# A helical minibinder on an actinomycete SRPBCC family protein

The starting design was a 79-residue minibinder that laid two helices against its target, an SRPBCC family protein from Actinomycetes. Every structure and binding outcome here was computed, and none was measured.

Target sequence: MMGVMTVTATGAATPELAWRRSYYLQRWTAWAPHLTGVDADTPTLAAGTRGRVEILRIATARFRILRVNPQARTWTWRVRVGPLNLLLDHGLDELPTGTRAWVRIRGPWLILALYRPLMWWALRRLVSATNLGTTLGTDKT

Starting binder: NILAALPPGDQAAVALFIPRLRADDKDYEELSARLLPEARAESRAAGDTRAQLKRRFKRKLYDADEPWFDEADRLYGEN

Predicted complex (target, then binder):
């Protein structure tokens, strides 16, 4: 049975920072901990981009990017894991204090339920101000 | 980026599906093995370097999935 699930998270990263983390595919493994490898035919997020991601070091999912709207900071991709079909719409909303990331996922409801906590964790890291390399720290608190 | 950061119940749920996930990965490896000889033959005819062969092989892998993605988009793309 196909279902629909929405996951959101907020954090202090600017929308531009969160968008850059999404836009460069090789950066996905830095914020999406369930993704342990990424390989694609383009290095950046573009409609028609095809590739694969390694999940938890034990499975390969194949994907196609369907739509990218940089002005709205939204994008959509379809993911295949064997016979399983997932459709994911992503977006970033600006907040006064940072960014809200959201994803709307369509797929088999059992897979959605299992994936929900992993996706929430990934979105929290996507919008975190501090997780990808504090290059210079001027505030130690 | 390891499973340890997930709540314990979610870690257990993922572990229960590991054999199924590995079977799916094996199916992809079998596709790769079928397409590699084709890519090598084409690369020999074209005079490819190793890097060019690798890109040709990867393109063949992605092309093999195109019918699945096209059909999925037709049936489920906007719904």

The binder's N-terminal loop and first helix rested on mostly nonpolar target residues, including I58, A59, L114, L118 and W121. Its second helix crossed the target's strands, presenting acidic and aromatic side chains to R50, R62, R64, R78 and R80. Each variant was made from the running best, initially this design, and compared with it.

## The strand face and the binder's ends

Within the binder, the Y62E substitution sharply decreased predicted affinity. The tyrosine, in the second helix, had packed against target D41, R50 and G51 and hydrogen-bonded to the backbone of D39. With glutamate, no reliable complex emerged. Presumably a charge near target R50 could not replace the broad ring and its hydroxyl.

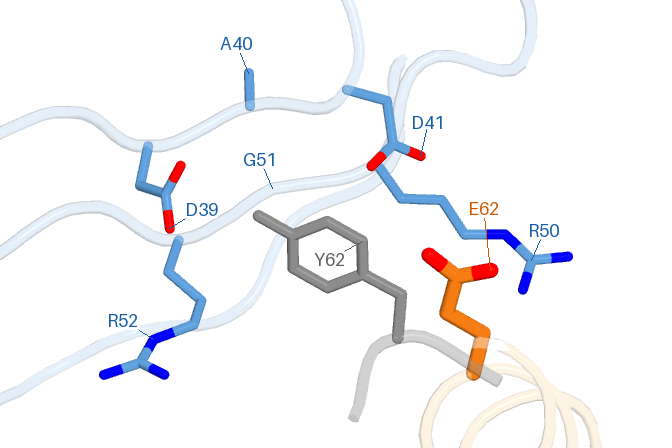
Y62E beside target D39, D41, R50 and G51, with the old side chain gray, the new one orange and target residues blue. Here and below, any dashes link polar atoms that lie close in one sampled model; the description keeps to bonds found in a majority of the models.

The binder bearing L6M, I18A and Y62L was predicted to stick far worse than the running best, and its placement was uncertain. Binder L6 had touched target L118, and I18 target I58. Alanine offers less packing surface and leucine lacks tyrosine's ring and hydroxyl, but the substitutions could not be judged separately.

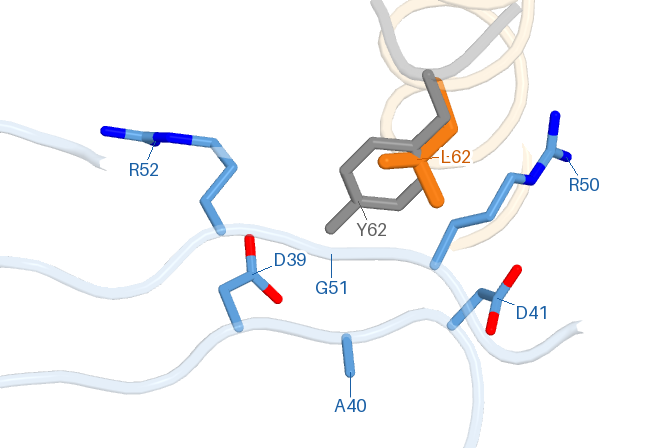
Y62L with target D39, D41, R50 and G51.

In the presence of L3R, L6I and F17K, modelled binding appeared greatly diminished, with no dependable pose. Binder L3 had only grazed target L56, while L6 lay on target L118 and F17 on target L114. Bringing positive charges to these greasy surfaces was a plausible cost.

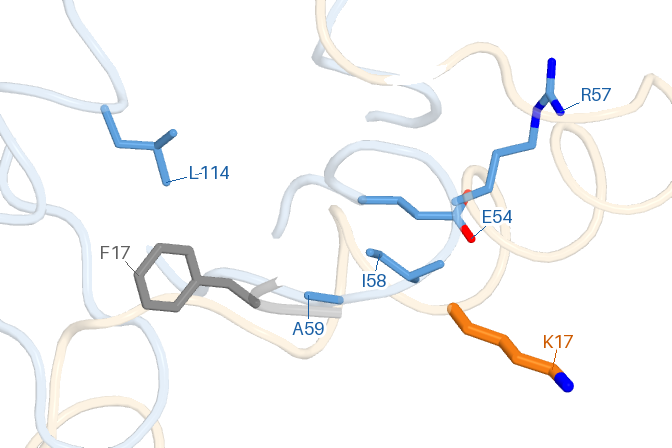
F17K, laid onto the earlier pose, near target I58, A59 and L114.

Following G77W, the complex showed severely impaired binding in the prediction and could not be placed with confidence. This glycine, late in the second helix, had made no consistent target contact, so the contacts did not explain the result.

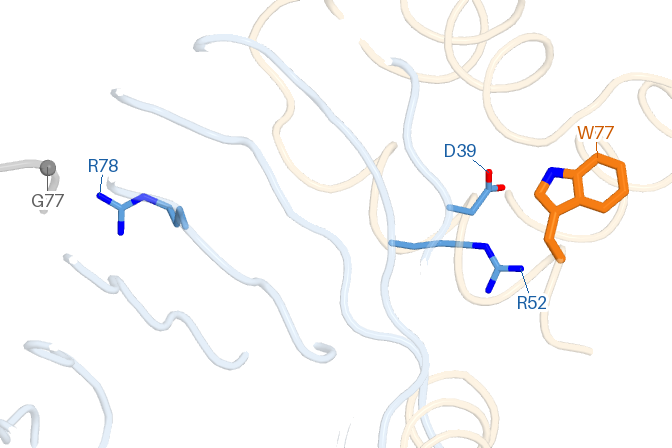
G77W, laid onto the earlier pose, with target D39, R52 and R78.

For the R59Q variant, predicted binding persisted essentially unchanged. The second-helix arginine had only brushed target R50, whereas glutamine hydrogen-bonded to it. Elsewhere, binder F17 moved from target L114 to P83, and I18 left target I58. The new bond brought no net benefit, and the starting design remained the running best.

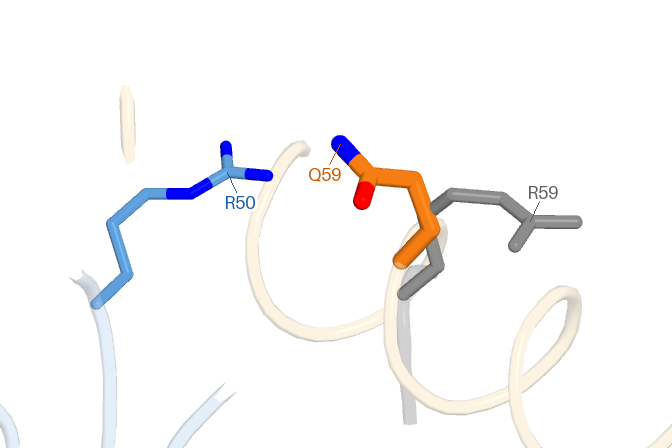
R59Q next to target R50.

By the model's reckoning, the variant with Y62N, F69Y and G77D was a much weaker binder than the running best, with no trustworthy pose. It removed the Y62 ring again and added a hydroxyl where binder F69 had packed on target F63, R64 and R78. Either could have hurt, as could the aspartate replacing glycine.

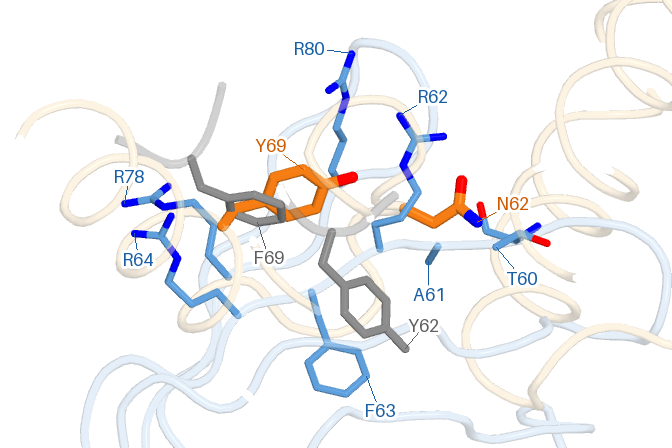
Y62N and F69Y, laid onto the earlier pose, with target R62, F63, R64 and R78.

Together, D63K, F69T and A72V greatly decreased computed affinity and left the docking unresolved. Binder D63 had formed a salt bridge with target R50, which lysine would be expected to repel. Threonine removed the F69 ring, and valine added bulk where binder A72 met target R78. The share of each was unknown.

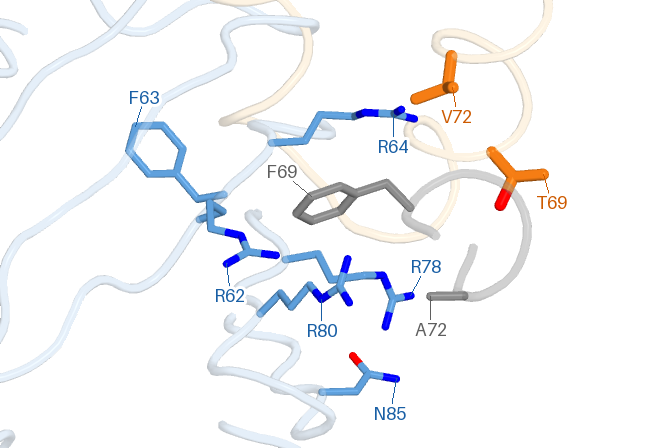
F69T and A72V, laid onto the earlier pose, with target F63, R64 and R78.

The binder bearing N1T, L6V and D65Y was expected to stick far worse than the running best, and no convincing complex formed. Binder N1 had no regular partner, and valine shortened the side chain facing target L118. Binder D65 had made salt bridges with target R62 and R80, which tyrosine cannot supply.

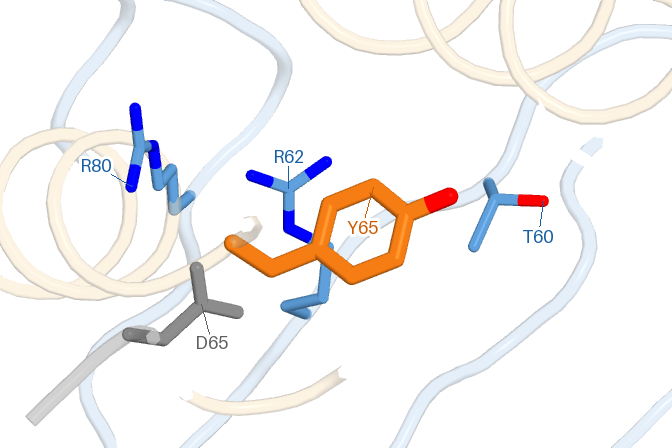
D65Y, laid onto the earlier pose, with target T60, R62 and R80.

With N1V, D65Y and G77E present, predicted binding again appeared greatly diminished and the pose uncertain. Of the replaced residues, only D65 had held steady target contacts. That made its lost charge a suspect, although G77W had shown that position 77 could also be sensitive.

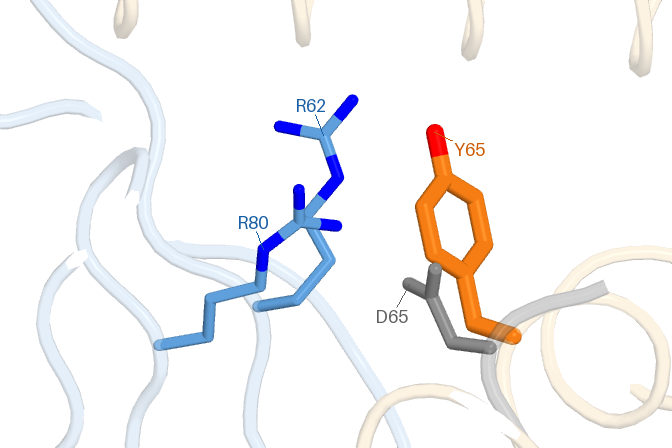
D65Y facing target R62 and R80.

## The first helix and the surrounding contacts

Following D24N, the modelled complex showed greatly improved binding. The first-helix aspartate had rested on target G82, while asparagine packed against V81, P83 and L84. Removing a negative charge probably made this nonpolar patch easier to approach. Further along, binder V14, L16 and F17 gained contacts with target L118, L114 and Y115, respectively, although Y28 lost target R52 and Y62 lost target D41. This variant became the running best.

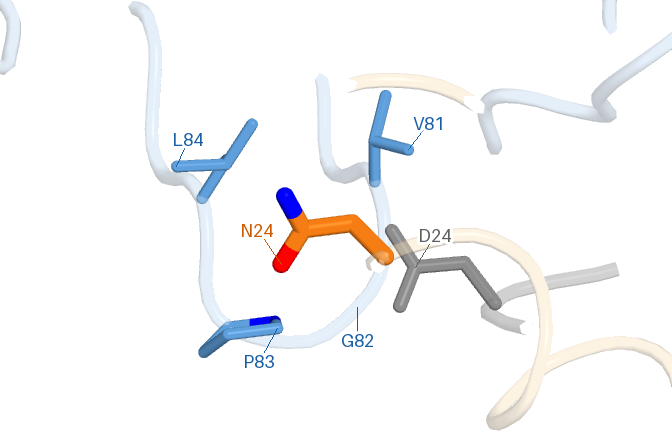
D24N against target V81, G82, P83 and L84.

For the variant combining I18M, D25N and Y76F, predicted binding improved. Methionine kept the packing on target L56 and I58, and asparagine kept the contact with target A59 and the hydrogen bond to the T60 backbone. Binder position 76 shifted from target N85 to R78, and F17 picked up target L56. These modest rearrangements singled out no cause, and all three substitutions were carried forward.

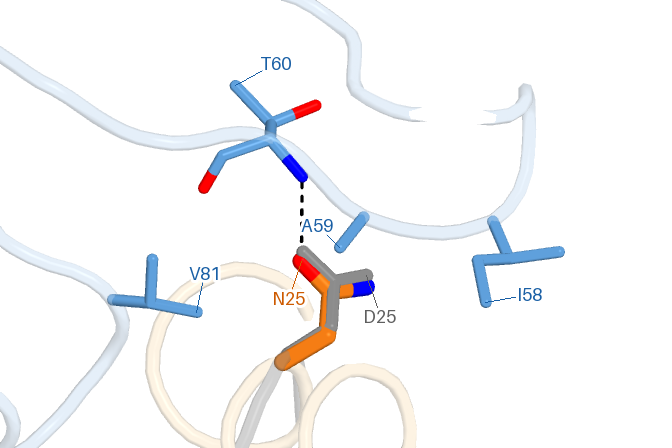
D25N with target I58, A59, T60 and V81.

By the model's reckoning, the variant with L21M, R22E and L31F was a far weaker binder than the running best. Methionine retained target I55, I58 and A59 but lost V81, and glutamate hardly reached target I58, where arginine had packed. Phenylalanine gained packing on target R62, but binder A13 left target L114, and F17 left target L56 and Y115. The first helix seemed less well seated, despite some new contacts.

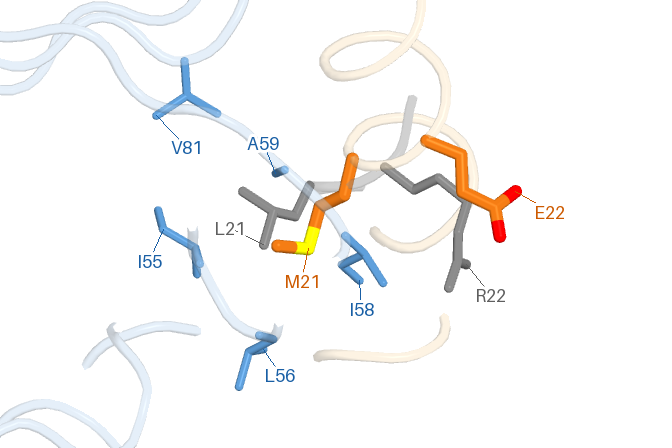
L21M and R22E near target I55, I58, A59 and V81.

Within the binder, R20I markedly decreased predicted affinity. Arginine had packed along target L110, I111 and L114, whereas isoleucine contacted L84, and binder I2, A5 and L6 all came off target W121. Arginine's long aliphatic stem can serve as a hydrophobic surface, and the shorter, branched isoleucine apparently could not hold the same arrangement.

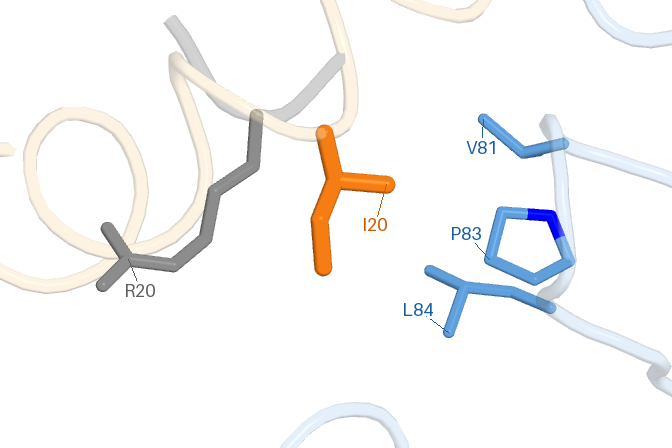
R20I with target V81, P83 and L84, the old binder laid onto the new pose.

The binder bearing R22K, K54E and F76Y was predicted to stick about as well as the running best, and was not carried forward. Lysine made only glancing contact with target I58, and binder position 54 had no steady partner before or after. Tyrosine merely skimmed target R78, where phenylalanine had packed. These contacts looked peripheral.

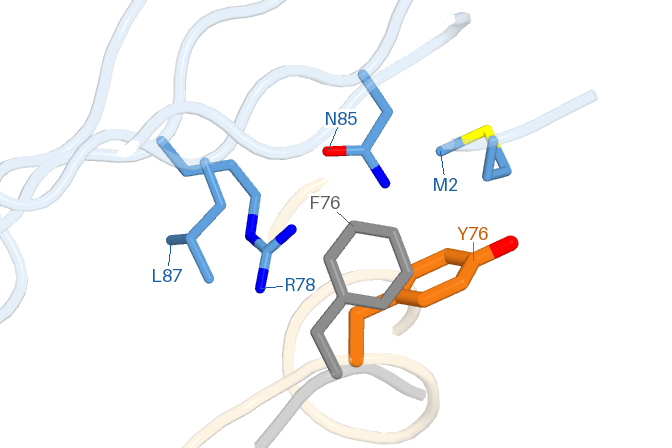
F76Y near target R78, N85 and L87.

In the presence of D10P, D63Q and W68E, computed binding appeared much diminished, without a reliable pose. Proline, a poor helix former, replaced the aspartate lying on target P117, and glutamine removed the charge paired with target R50. Binder W68 had covered target R78, R80 and N85, a surface that glutamate was unlikely to match. Any of these could have contributed.

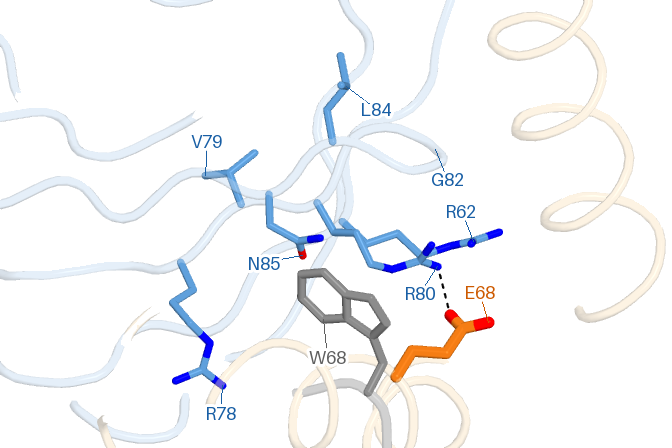
W68E with target R78, R80 and N85.

Following F17L, R20I and K58R, the predicted complex showed impaired binding. Leucine kept target L114 and reached I111, but gave up L56, Y115 and L118. Isoleucine again went to target L84, and binder I2 and A5 left target W121, while R58 preserved the salt bridge to target D39. The decline was smaller than with R20I alone, so F17L could not be assigned a penalty of its own.

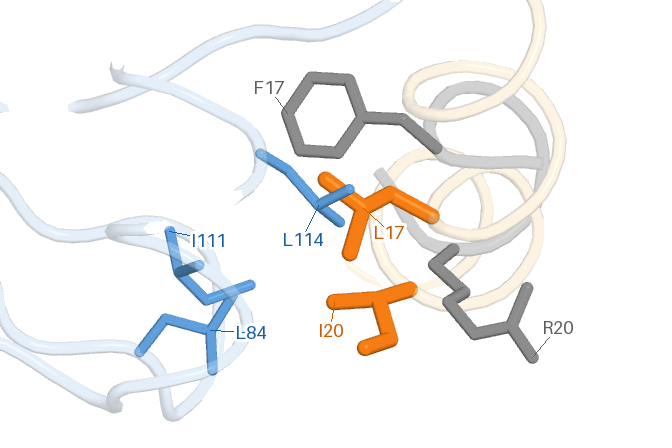
F17L and R20I with target L84, I111 and L114, the old binder laid onto the new pose.

For the K58R variant, modelled binding stayed about the same, and the running best was retained. This second-helix position kept its salt bridge with target D39 but lost the hydrogen bond to the target's A40 backbone. Either basic side chain seemed adequate.

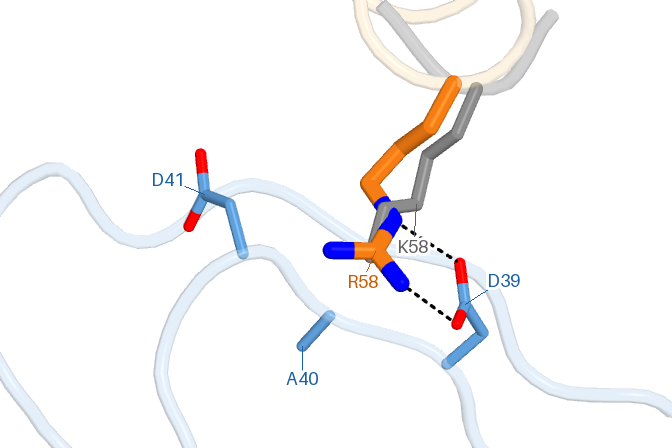
K58R beside target D39, A40 and D41.

By the model's reckoning, the variant with N24R, K58R and F76Y was a stronger binder, and it became the running best. R24 still packed on target V81, P83 and L84, though the backbone hydrogen bond to G82 disappeared. Binder R58 paired with target D39, and Y76 packed on target R78. K58R had been neutral alone and F76Y part of a neutral set, which hinted at R24 and its long stem. However, N24R was never isolated, and the contacts showed no obvious gain.

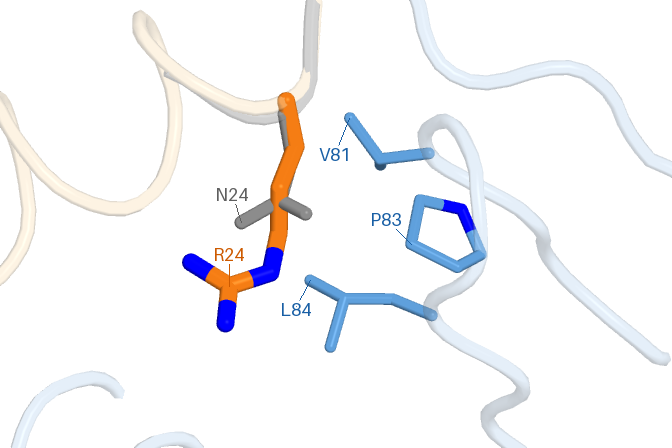
N24R against target V81, P83 and L84.

On its own, F69V steeply decreased predicted affinity and left no credible pose. The phenylalanine had lain against target F63, R64, R78 and R80. Valine is also hydrophobic, so the loss suggested that this site needed the ring's reach and flat face.

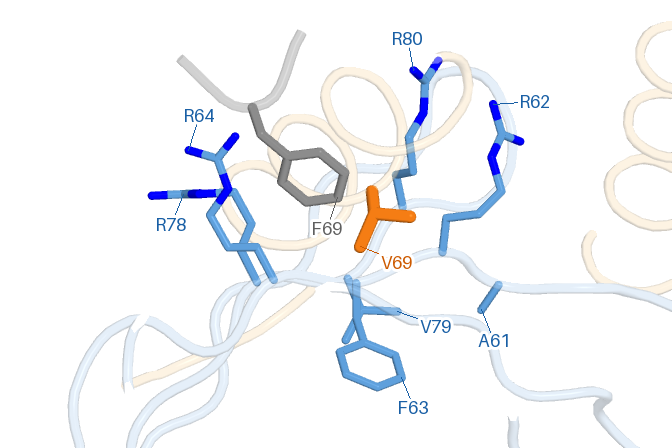
F69V, laid onto the earlier pose, with target F63, R64, R78 and R80.

## The whole interface

The best design overall came from the N24R, K58R and F76Y variant. It differed from the start by I18M, D24R, D25N and K58R, with position 76 back to tyrosine. It was predicted to bind far better than the starting design, with a confidently modelled interface.

Final binder: NILAALPPGDQAAVALFMPRLRARNKDYEELSARLLPEARAESRAAGDTRAQLKRRFRRKLYDADEPWFDEADRLYGEN

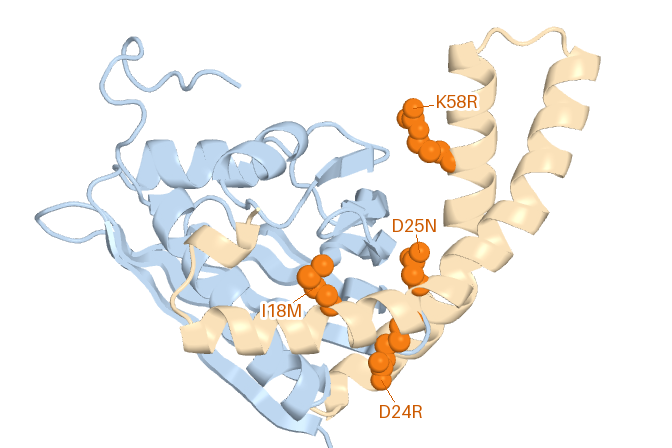
The whole final complex, with the target pale blue, the binder pale orange and the side chains that differ from the start as orange spheres.

On the target's strands, the predictions favored aromatic rings surrounded by acidic side chains. Binder Y62 lay by target D39, R50 and G51, and F69 among target F63, R64, R78 and R80, and single substitutions supported both. Binder W68 and the salt bridges from D63, D65, E66, D70 and D73 to the target's arginines completed that face, but none was tested alone. Opposite target D39, lysine or arginine served at binder position 58.

Along the first helix, the predictions favored nonpolar packing from binder F17, M18 and L21, together with the long side chain of R20 across target L110, I111 and L114. Binder position 24, facing target V81, P83 and L84, fared better as asparagine than as aspartate, and carried arginine in the best design. The changes to avoid, by these predictions, were trading the rings at binder positions 62 and 69 for smaller side chains, shortening R20 to isoleucine, leaving aspartate at 24 and putting tryptophan at 77. Removing acids that faced the target's arginines also looked risky.